# Mutating a minibinder against a Drosophila Smad6

The target was mothers against decapentaplegic homolog 6, isoform X3, from Drosophila montana, possibly a single domain of it: MAGYRHHQLHSGRVIGDRNATNWVWCQIAYWELAQRVGDLFHARKSAVNIYDDGPVDCAGESMCLRELSGKRRPLDTVQSTRQKVGLGLTLSLEYGDVWIYNRSNVPLFVDSPTLAERLDRVCKVMPGYCLKAFETQNRAQWLAGKQLQQTHLGPIDRFSMKISFAKGWGNMYRRQDVMGCPCWIEVHFSHLR

The starting design was a 63-residue minibinder: MKQRKVPEEIFKILMLIYEVYDEVKDEEKKEKIRELYRKFRKLFKENPEDAKKVLVELFKIVE

Modelled complex:
Amino acid sequence: MAGYRHHQLHSGRVIGDRNATNWVWCQIAYWELAQRVGDLFHARKSAVNIYDDGPVDCAGESMCLRELSGKRRPLDTVQSTRQKVGLGLTLSLEYGDVWIYNRSNVPLFVDSPTLAERLDRVCKVMPGYCLKAFETQNRAQWLAGKQLQQTHLGPIDRFSMKISFAKGWGNMYRRQDVMGCPCWIEVHFSHLR
Amino acid sequence: MKQRKVPEEIFKILMLIYEVYDEVKDEEKKEKIRELYRKFRKLFKENPEDAKKVLVELFKIVE
Repeated sequence: MAGYRHHQLHSGRVIGDRNATNWVWCQIAYWELAQRVGDLFHARKSAVNIYDDGPVDCAGESMCLRELSGKRRPLDTVQSTRQKVGLGLTLSLEYGDVWIYNRSNVPLFVDSPTLAERLDRVCKVMPGYCLKAFETQNRAQWLAGKQLQQTHLGPIDRFSMKISFAKGWGNMYRRQDVMGCPCWIEVHFSHLR
Repeated sequence: MKQRKVPEEIFKILMLIYEVYDEVKDEEKKEKIRELYRKFRKLFKENPEDAKKVLVELFKIVE
């Protein structure tokens, strides 16, 4: 009953019952390897399409990665991966939860604090699939689990997630750090802090 | 939480539900859209092709 427990946890209230026109619910940074590319995107609508090129043909706000690059010429490895992004992915704020919809033809690799099944491992989202990537209703359980993992080794980012297109990172992959991934985004949940 | 396959038509219906919810100001209609969203998620989980019927109901709420 994970995604349907809103009323049990909050007495008939739904997290995400906010005036979307007045608030930014996340800020999105685009990265190519260790380089920030373009300005932060401020998501005000419930859904954000994050794509490289092509007709998105659905509702929501749109963050075009190609437009963020402007005149910059990417490295060959970055260009190769960017060509695979296509329609990319859609993030949505669905009544207290954040979902990822993979609209690309490549896997997405997701590190989110509420995917705590494995703390040192990214989650793979296949083309045409969706995943509930962040769940704000279980904050107490999430904080207890993550708090024990961030002793002296550096902070675990509890209010953000990282998504890489096509290439994974961590102990199951050649890349050890997300900054080795050609195309990735960082999503900060601004109103959950 | 396990990932789920989403047919493109179902995805577009989800996006429309969110767009309409964001634009509607009437709280009674917003609550009807929340109820429709819950119904859609149940149908999609059980029988994704039947979830398409939700679009007709959405247009009735906002008519």

The binder lay across the target's β-strands and their adjoining loops. Its N-terminal loop made backbone hydrogen bonds with target Gly128 and Cys130. Helix 1 covered target Thr90, Ser92 and Tyr101, with the charged Lys45, Asp57 and Arg103 of the target along its edges, while helix 2 reached target Glu94, Tyr95 and Trp99.

All structures and judgments of binding here were computed, with no experiments behind them. Each trial mutated the parent sequence, meaning the best binder up to that point.

## Trial 1: Gln3Glu + Lys5Glu

In the binder's N-terminal loop, Gln3 hydrogen-bonded to the backbone of target Lys124 and Met126 and lay against target Tyr129 and Leu131. Lys5 rested on the same tyrosine.

The pair was predicted to destabilize the complex and was dropped. Both glutamates still touched target Tyr129, but Glu3 lost target Lys124 and Leu131. A carboxylate is costly to desolvate and may have suited this partly nonpolar patch poorly, though Glu5 could share the blame.

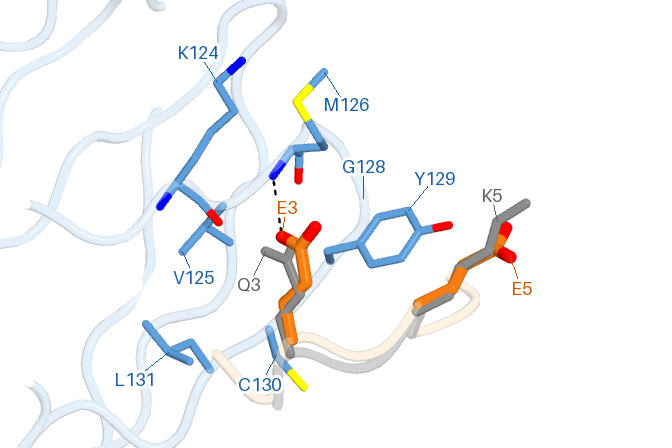
Gln3Glu + Lys5Glu, with old side chains in gray, new ones in orange, and target residues including Lys124, Met126, Tyr129 and Leu131 in blue. Here and below, any dashes link polar atoms that lie close in one sampled model; the discussion ignores those that don't recur across predictions.

## Trial 2: Gln3Thr + Val6Ile + Asp22His + Arg38Leu

Gln3 changed again, along with nearby Val6, which touched target Tyr101 and Cys130. Asp22 on helix 1 hydrogen-bonded to the side chain and backbone of target Ser46, and Arg38 on helix 2 had no consistent partner.

This set was computed to be unfavorable. Thr3 and Ile6 both stayed against the target, but His22 exchanged the Ser46 bonds for a backbone-mediated bond to target Asn19, and binder Met15 left target Ala47, Cys58 and Thr90 for Tyr101. Losing the aspartate, a compact hydrogen-bond acceptor, was a plausible cause.

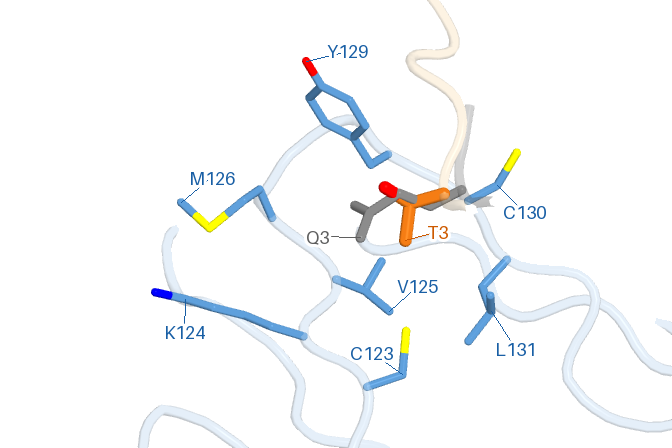
Gln3Thr beside target Val125, Tyr129 and Leu131.

## Trial 3: Gln3Thr + Arg4Tyr + Glu19Ala + Arg34Lys

Next to Gln3, Arg4 held target Cys130 only through its backbone. Glu19 on helix 1 formed a salt bridge with target Lys45, and Arg34 on helix 2 leaned on target Tyr95.

Predicted stability was essentially unchanged, so the parent sequence stayed. Thr3 lay on target Val125, Tyr129 and Leu131, Tyr4 added packing against target Trp99 and Cys130, and Lys34 kept the arginine's contact. Ala19 gave up the salt bridge. Gains and losses may have cancelled, or each may have been small.

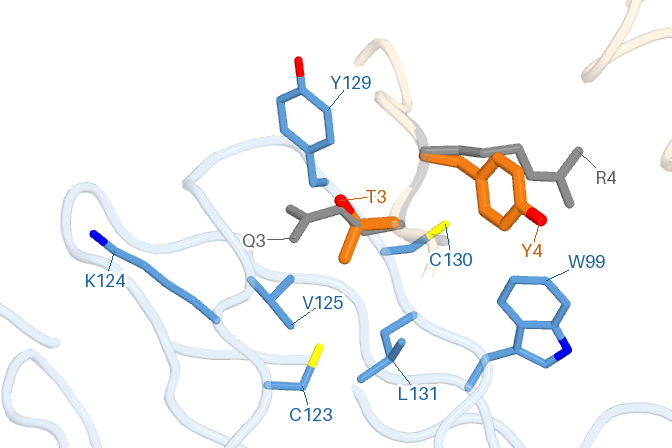
Gln3Thr + Arg4Tyr with target Trp99, Val125, Tyr129, Cys130 and Leu131.

## Trial 4: Phe11Arg + Leu14Arg

On helix 1, Phe11 sat among target Cys58, Thr90, Tyr101 and Arg103, and Leu14 also touched that tyrosine.

The arginines were predicted to destabilize the complex greatly, and the binder shifted. Arg11 lost target Cys58 and Thr90 and brought positive charge close to target Arg103. Arg14 formed a salt bridge with target Glu94, while binder Tyr18 lost its hydrogen bond there. The new ion pair probably could not repay the cost of putting charges into the helix's hydrophobic face.

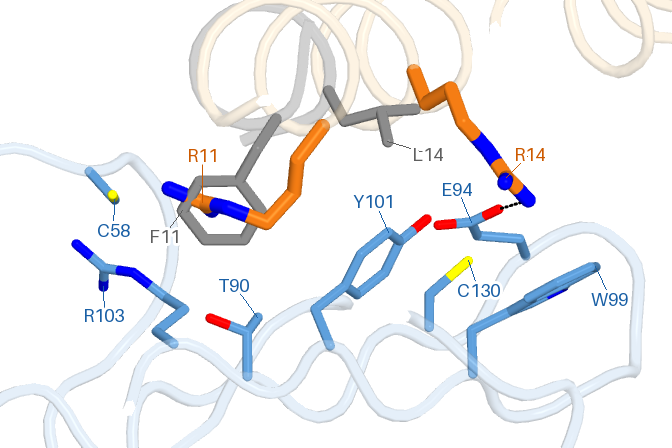
Phe11Arg + Leu14Arg among target Cys58, Thr90, Glu94, Trp99, Tyr101 and Arg103.

## Trial 5: Phe11Leu + Glu19Lys + Glu23Gln + Arg41Asp

Phe11 was replaced together with Glu19, the partner of target Lys45, and Glu23, which made no lasting contact. Arg41 on helix 2 had paired with target Glu94 and lain against target Trp99.

The result was computed to be strongly unfavorable. The binder could not be placed reliably, leaving no contacts to interpret. Reversing the charges at positions 19 and 41 could have turned attraction into repulsion, and leucine may have underfilled the phenylalanine's site.

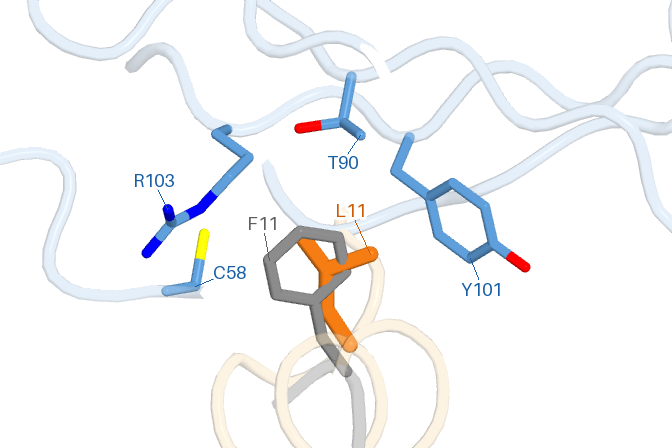
Phe11Leu, with the variant laid onto the earlier design's pose, near target Cys58, Thr90, Tyr101 and Arg103.

## Trial 6: Arg4Tyr + Tyr18Leu

Arg4 offered only its backbone bond to target Cys130. Tyr18, on helix 1, touched target Ser92 and Glu94 and hydrogen-bonded to target Glu94 and Tyr101.

These mutations were predicted to stabilize the complex, and both entered the parent sequence. Tyr4 kept the backbone bond and laid its ring against target Trp99 and Cys130, while binder Met1 gained target Leu115. Leu18 retained only contact with target Glu94. Aromatic packing at position 4 may have helped, and the hydroxyl at 18 may have barely repaid its desolvation. Neither mutation was tested alone, however, and Tyr4 had brought no net gain in trial 3.

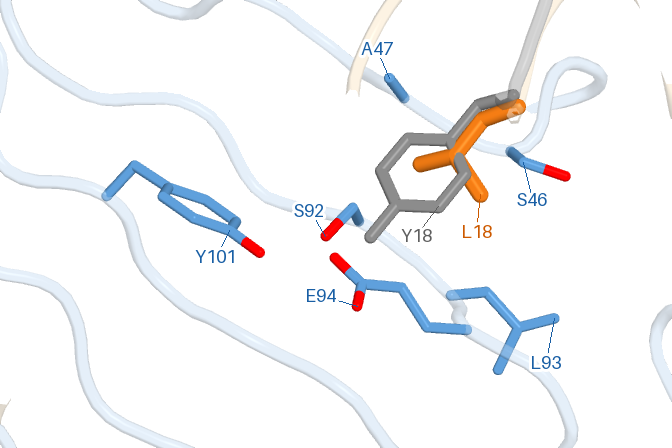
Tyr18Leu near target Ser46, Ser92, Glu94 and Tyr101.

## Trial 7: Met1Glu + Gln3Leu + Leu16Lys + Tyr37Glu

Met1 now lay on target Leu115, Cys123 and Leu131, and Gln3 still bonded to the target backbone. Leu16 on helix 1 only grazed target Ala59, and Tyr37 on helix 2 hydrogen-bonded to target Glu94.

The computed effect was neutral, and nothing was carried forward. Glu1 lost the methionine's packing, and Glu37 faced the like charge of target Glu94. Possibly in compensation, Leu3 settled on target Val125, Tyr129 and Leu131, and binder Lys2 gained a backbone bond to target Lys132 and a salt bridge to target Glu135.

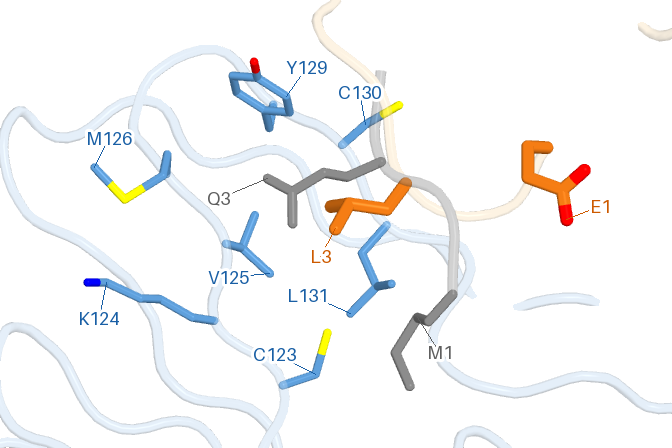
Met1Glu + Gln3Leu beside target Cys123, Val125, Tyr129 and Leu131.

## Trial 8: Phe11Arg + Leu18Pro + Glu19Gln + Glu27Phe

Phe11 occupied its site by target Tyr101, Leu18 touched target Glu94, and Glu19 paired with target Lys45. Glu27, on helix 2, did not steadily engage the target.

The combination was computed to be unfavorable. Arg11 again lost packing and sat near target Arg103, Gln19 made only glancing contacts, and binder Lys12 lost its salt bridge to target Asp57. Pro18 touched target Glu94 and Tyr95, but proline lacks the amide hydrogen a helix needs, so distortion may have added to the repulsion.

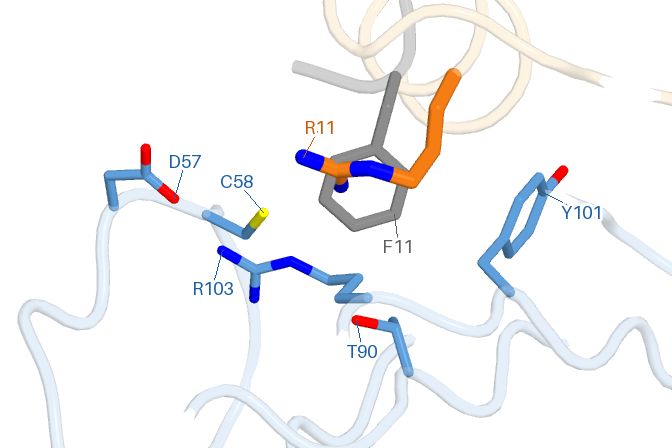
Phe11Arg with target Asp57, Cys58, Thr90, Tyr101 and Arg103.

## Trial 9: Glu8Asp + Arg34Lys + Tyr37His + Arg41Lys

Glu8, early in helix 1, paired with target Arg103. Arg34 and Tyr37 rested on target Tyr95, Tyr37 also bonded to target Glu94, and Arg41 engaged target Glu94, Trp99 and Tyr101.

Computed to be favorable, this variant became the parent sequence. Asp8, Lys34 and Lys41 preserved their predecessors' interactions, while His37 hydrogen-bonded to target Tyr95 instead of Glu94. Binder Met15 gained target Ser92 and binder Glu19 bonded to the backbone of target Gly60, although Gln3 lost some contacts. Smaller side chains with similar chemistry may have let the helices seat better, but no one mutation could be credited.

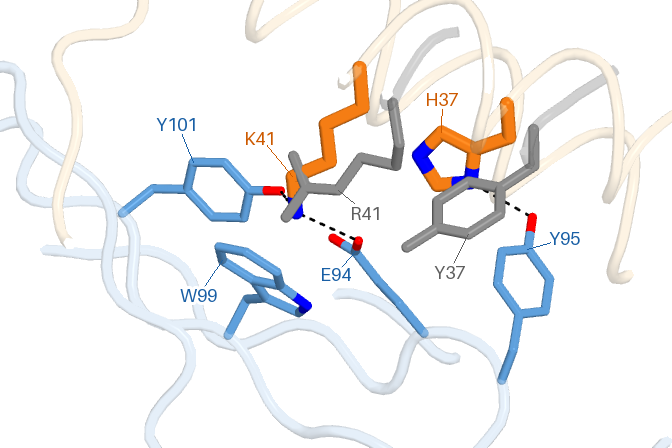
Tyr37His + Arg41Lys against target Glu94, Tyr95, Trp99 and Tyr101.

## Trial 10: Leu18Met + Arg38Glu + Lys41Arg + Glu46Ser

Leu18 now touched target Ser46, Arg38 reached target Tyr95, and Lys41 paired with target Glu94. The binder's Glu46, on helix 2, had no regular partner.

Predicted stability hardly moved, and the parent sequence was retained. Met18 extended to target Glu94 and Tyr95, Glu38 nearly lost that tyrosine, and Arg41 reproduced the lysine's interactions. This suggested that position 41 accepted either cation and that position 18 had room for a flexible hydrophobic chain.

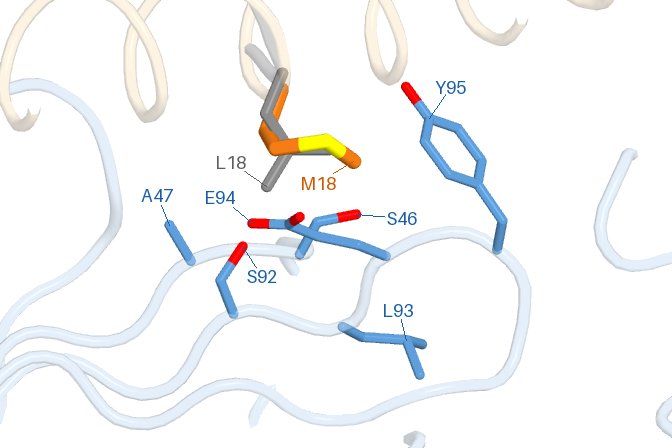
Leu18Met near target Ser46, Glu94 and Tyr95.

## Trial 11: Lys25Trp + Lys41Tyr

Lys25, in the loop between the helices, made no persistent contact. Lys41 combined its salt bridge to target Glu94 with packing against target Trp99 and a hydrogen bond to target Tyr101.

The two aromatics were predicted to destabilize the complex. Trp25 merely brushed target Arg18 and Ala20. Tyr41 kept the packing and hydrogen bond but could not form the salt bridge, making the missing charge the likeliest explanation.

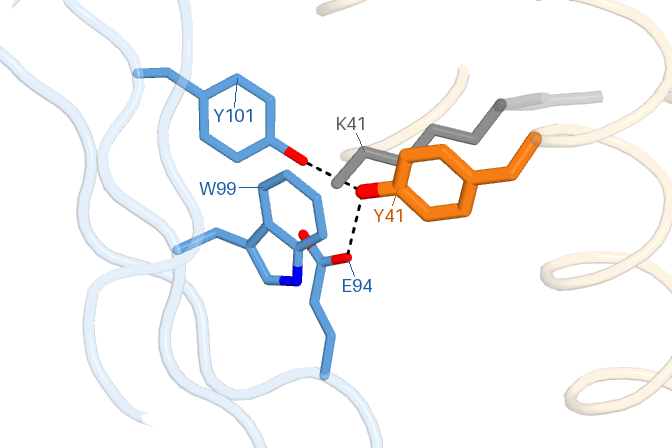
Lys41Tyr with target Glu94, Trp99 and Tyr101.

## Trial 12: Tyr4Trp + Asp8Met + Glu19Ile + Arg38Phe

Tyr4 lay on target Trp99 and Cys130, Asp8 paired with target Arg103, Glu19 bonded to the backbone of target Gly60, and Arg38 touched target Tyr95.

This more hydrophobic set was computed to be unfavorable. Trp4 and Phe38 found no new partners, Met8 lost steady contact with the target, and Ile19 traded its hydrogen bond for broader packing around target Ala59. The lost polar interactions, particularly the salt bridge, probably outweighed that packing.

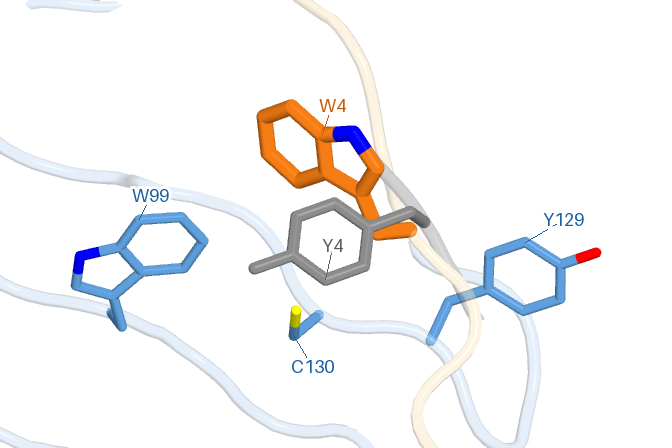
Tyr4Trp beside target Trp99, Tyr129 and Cys130.

## Trial 13: Phe11His + Leu18Phe + Tyr21Pro + Lys34Glu

Phe11 filled the site by target Thr90 and Tyr101, and Leu18 met target Ser46. Tyr21 on helix 1 and Lys34 on helix 2 both leaned on target Tyr95.

Severe destabilization was predicted, and no trustworthy arrangement of the complex emerged. Proline may have disrupted helix 1, with a more polar ring at 11 and a bulkier one at 18 as other possible causes.

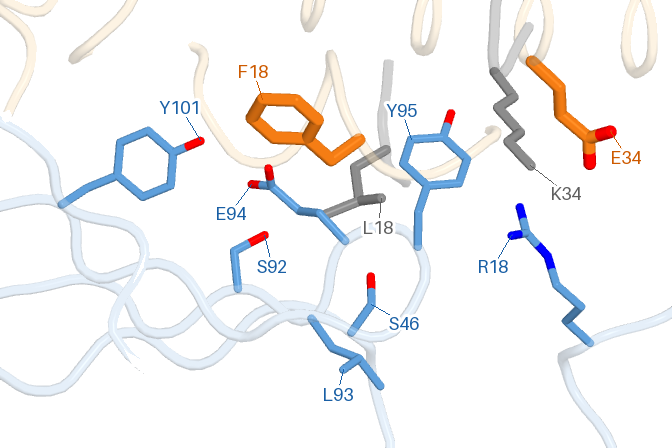
Leu18Phe + Lys34Glu with target Arg18, Ser46, Glu94 and Tyr95.

## Trial 14: Gln3Glu + Phe11Tyr + Met15Arg + Leu18Ile

Gln3 contacted target Lys124, Val125 and Leu131. Along helix 1, Phe11 and Met15 shared target Tyr101, Met15 also covered target Ser92, and Leu18 touched target Ser46.

The variant was computed to be highly unfavorable. Tyr11 kept the ring's contacts and added a hydrogen bond to target Thr90, and Ile18 moved to target Glu94 and Tyr95. Arg15 left the methionine's patch and bonded to target Asn49 and the Ala59 backbone, while Glu3 touched only target Tyr129. The new hydrogen bonds apparently did not offset the lost packing and added charges at positions 3 and 15.

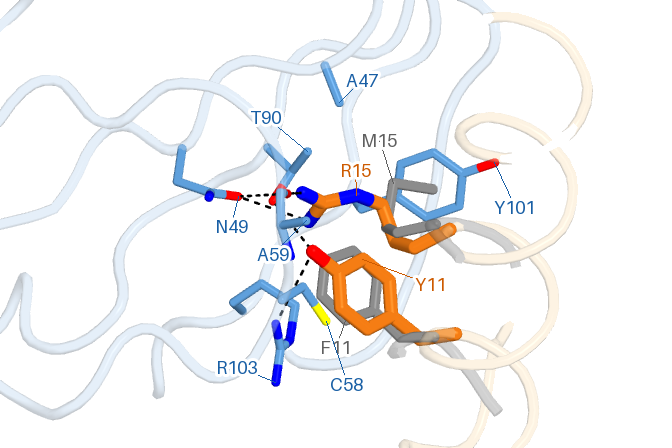
Phe11Tyr + Met15Arg among target Ala47, Asn49, Ala59, Thr90 and Tyr101.

## Trial 15: Leu18Tyr + Asp22Gln + Ile33Thr + Lys34Tyr

Leu18 touched target Ser46, and Asp22 hydrogen-bonded to that serine while pairing with target Arg18. On helix 2, Lys34 rested on target Tyr95, which Ile33 only skimmed.

These mutations were predicted to destabilize the complex greatly. Tyr18 bonded to the backbone of target Leu93 and Tyr95, Tyr34 kept the lysine's contact, and Thr33 made none consistently. Gln22 lost both the salt bridge and the serine bonds. As in trial 2, removing the aspartate was a likely cost, and the larger ring at 18 may also have displaced its neighbors.

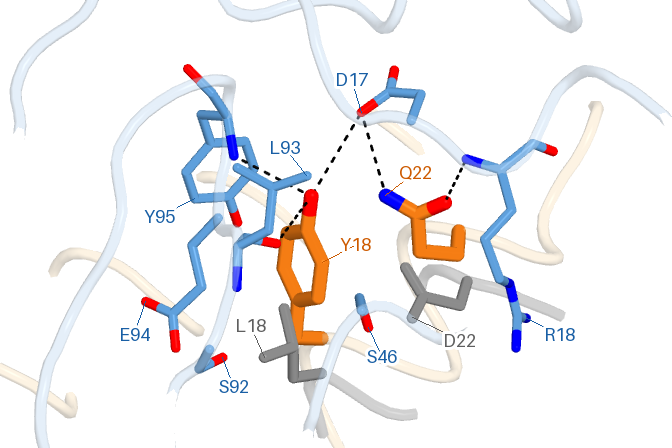
Leu18Tyr + Asp22Gln near target Arg18, Ser46, Leu93 and Tyr95.

## The final design

The best design was the one from trial 9: MKQYKVPDEIFKILMLILEVYDEVKDEEKKEKIKELHRKFKKLFKENPEDAKKVLVELFKIVE

It carried Arg4Tyr + Glu8Asp + Tyr18Leu + Arg34Lys + Tyr37His + Arg41Lys. Its interface was modelled with confidence, and the complex was predicted to be far more stable than at the start.

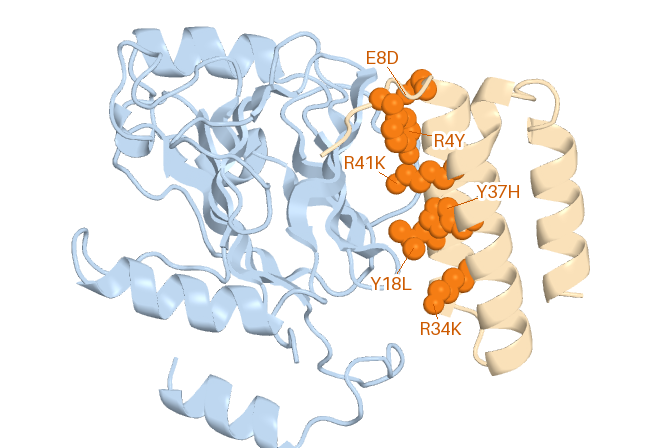
The final complex, with the target in pale blue, the binder in pale orange, and side chains that differ from the start as orange spheres.

## What this target wants from a binder

The predictions favored a hydrophobic center on helix 1, with Phe11 among target Cys58, Thr90, Tyr101 and Arg103, Met15 over target Ser92 and Tyr101, and leucine or perhaps methionine at 18. In the N-terminal loop they favored backbone pairing with target Gly128 and Cys130, a tyrosine at 4 against target Trp99, and an uncharged residue at 3 that reached target Leu131.

Around that center, the preferred designs had an acid at 8 for target Arg103, aspartate at 22 for target Ser46 and Arg18, and lysine or arginine at 41 for target Glu94. Binder Tyr21, Lys34, His37 and Arg38 gathered around target Tyr95, where the helix 2 positions tolerated some variation.

The predictions argued against arginine at 11, 14 or 15, glutamate at 3, proline in helix 1, and removing the charges at 8, 22 or 41, even when new contacts appeared in exchange. Because every trial combined mutations, these preferences at individual positions remain inferences.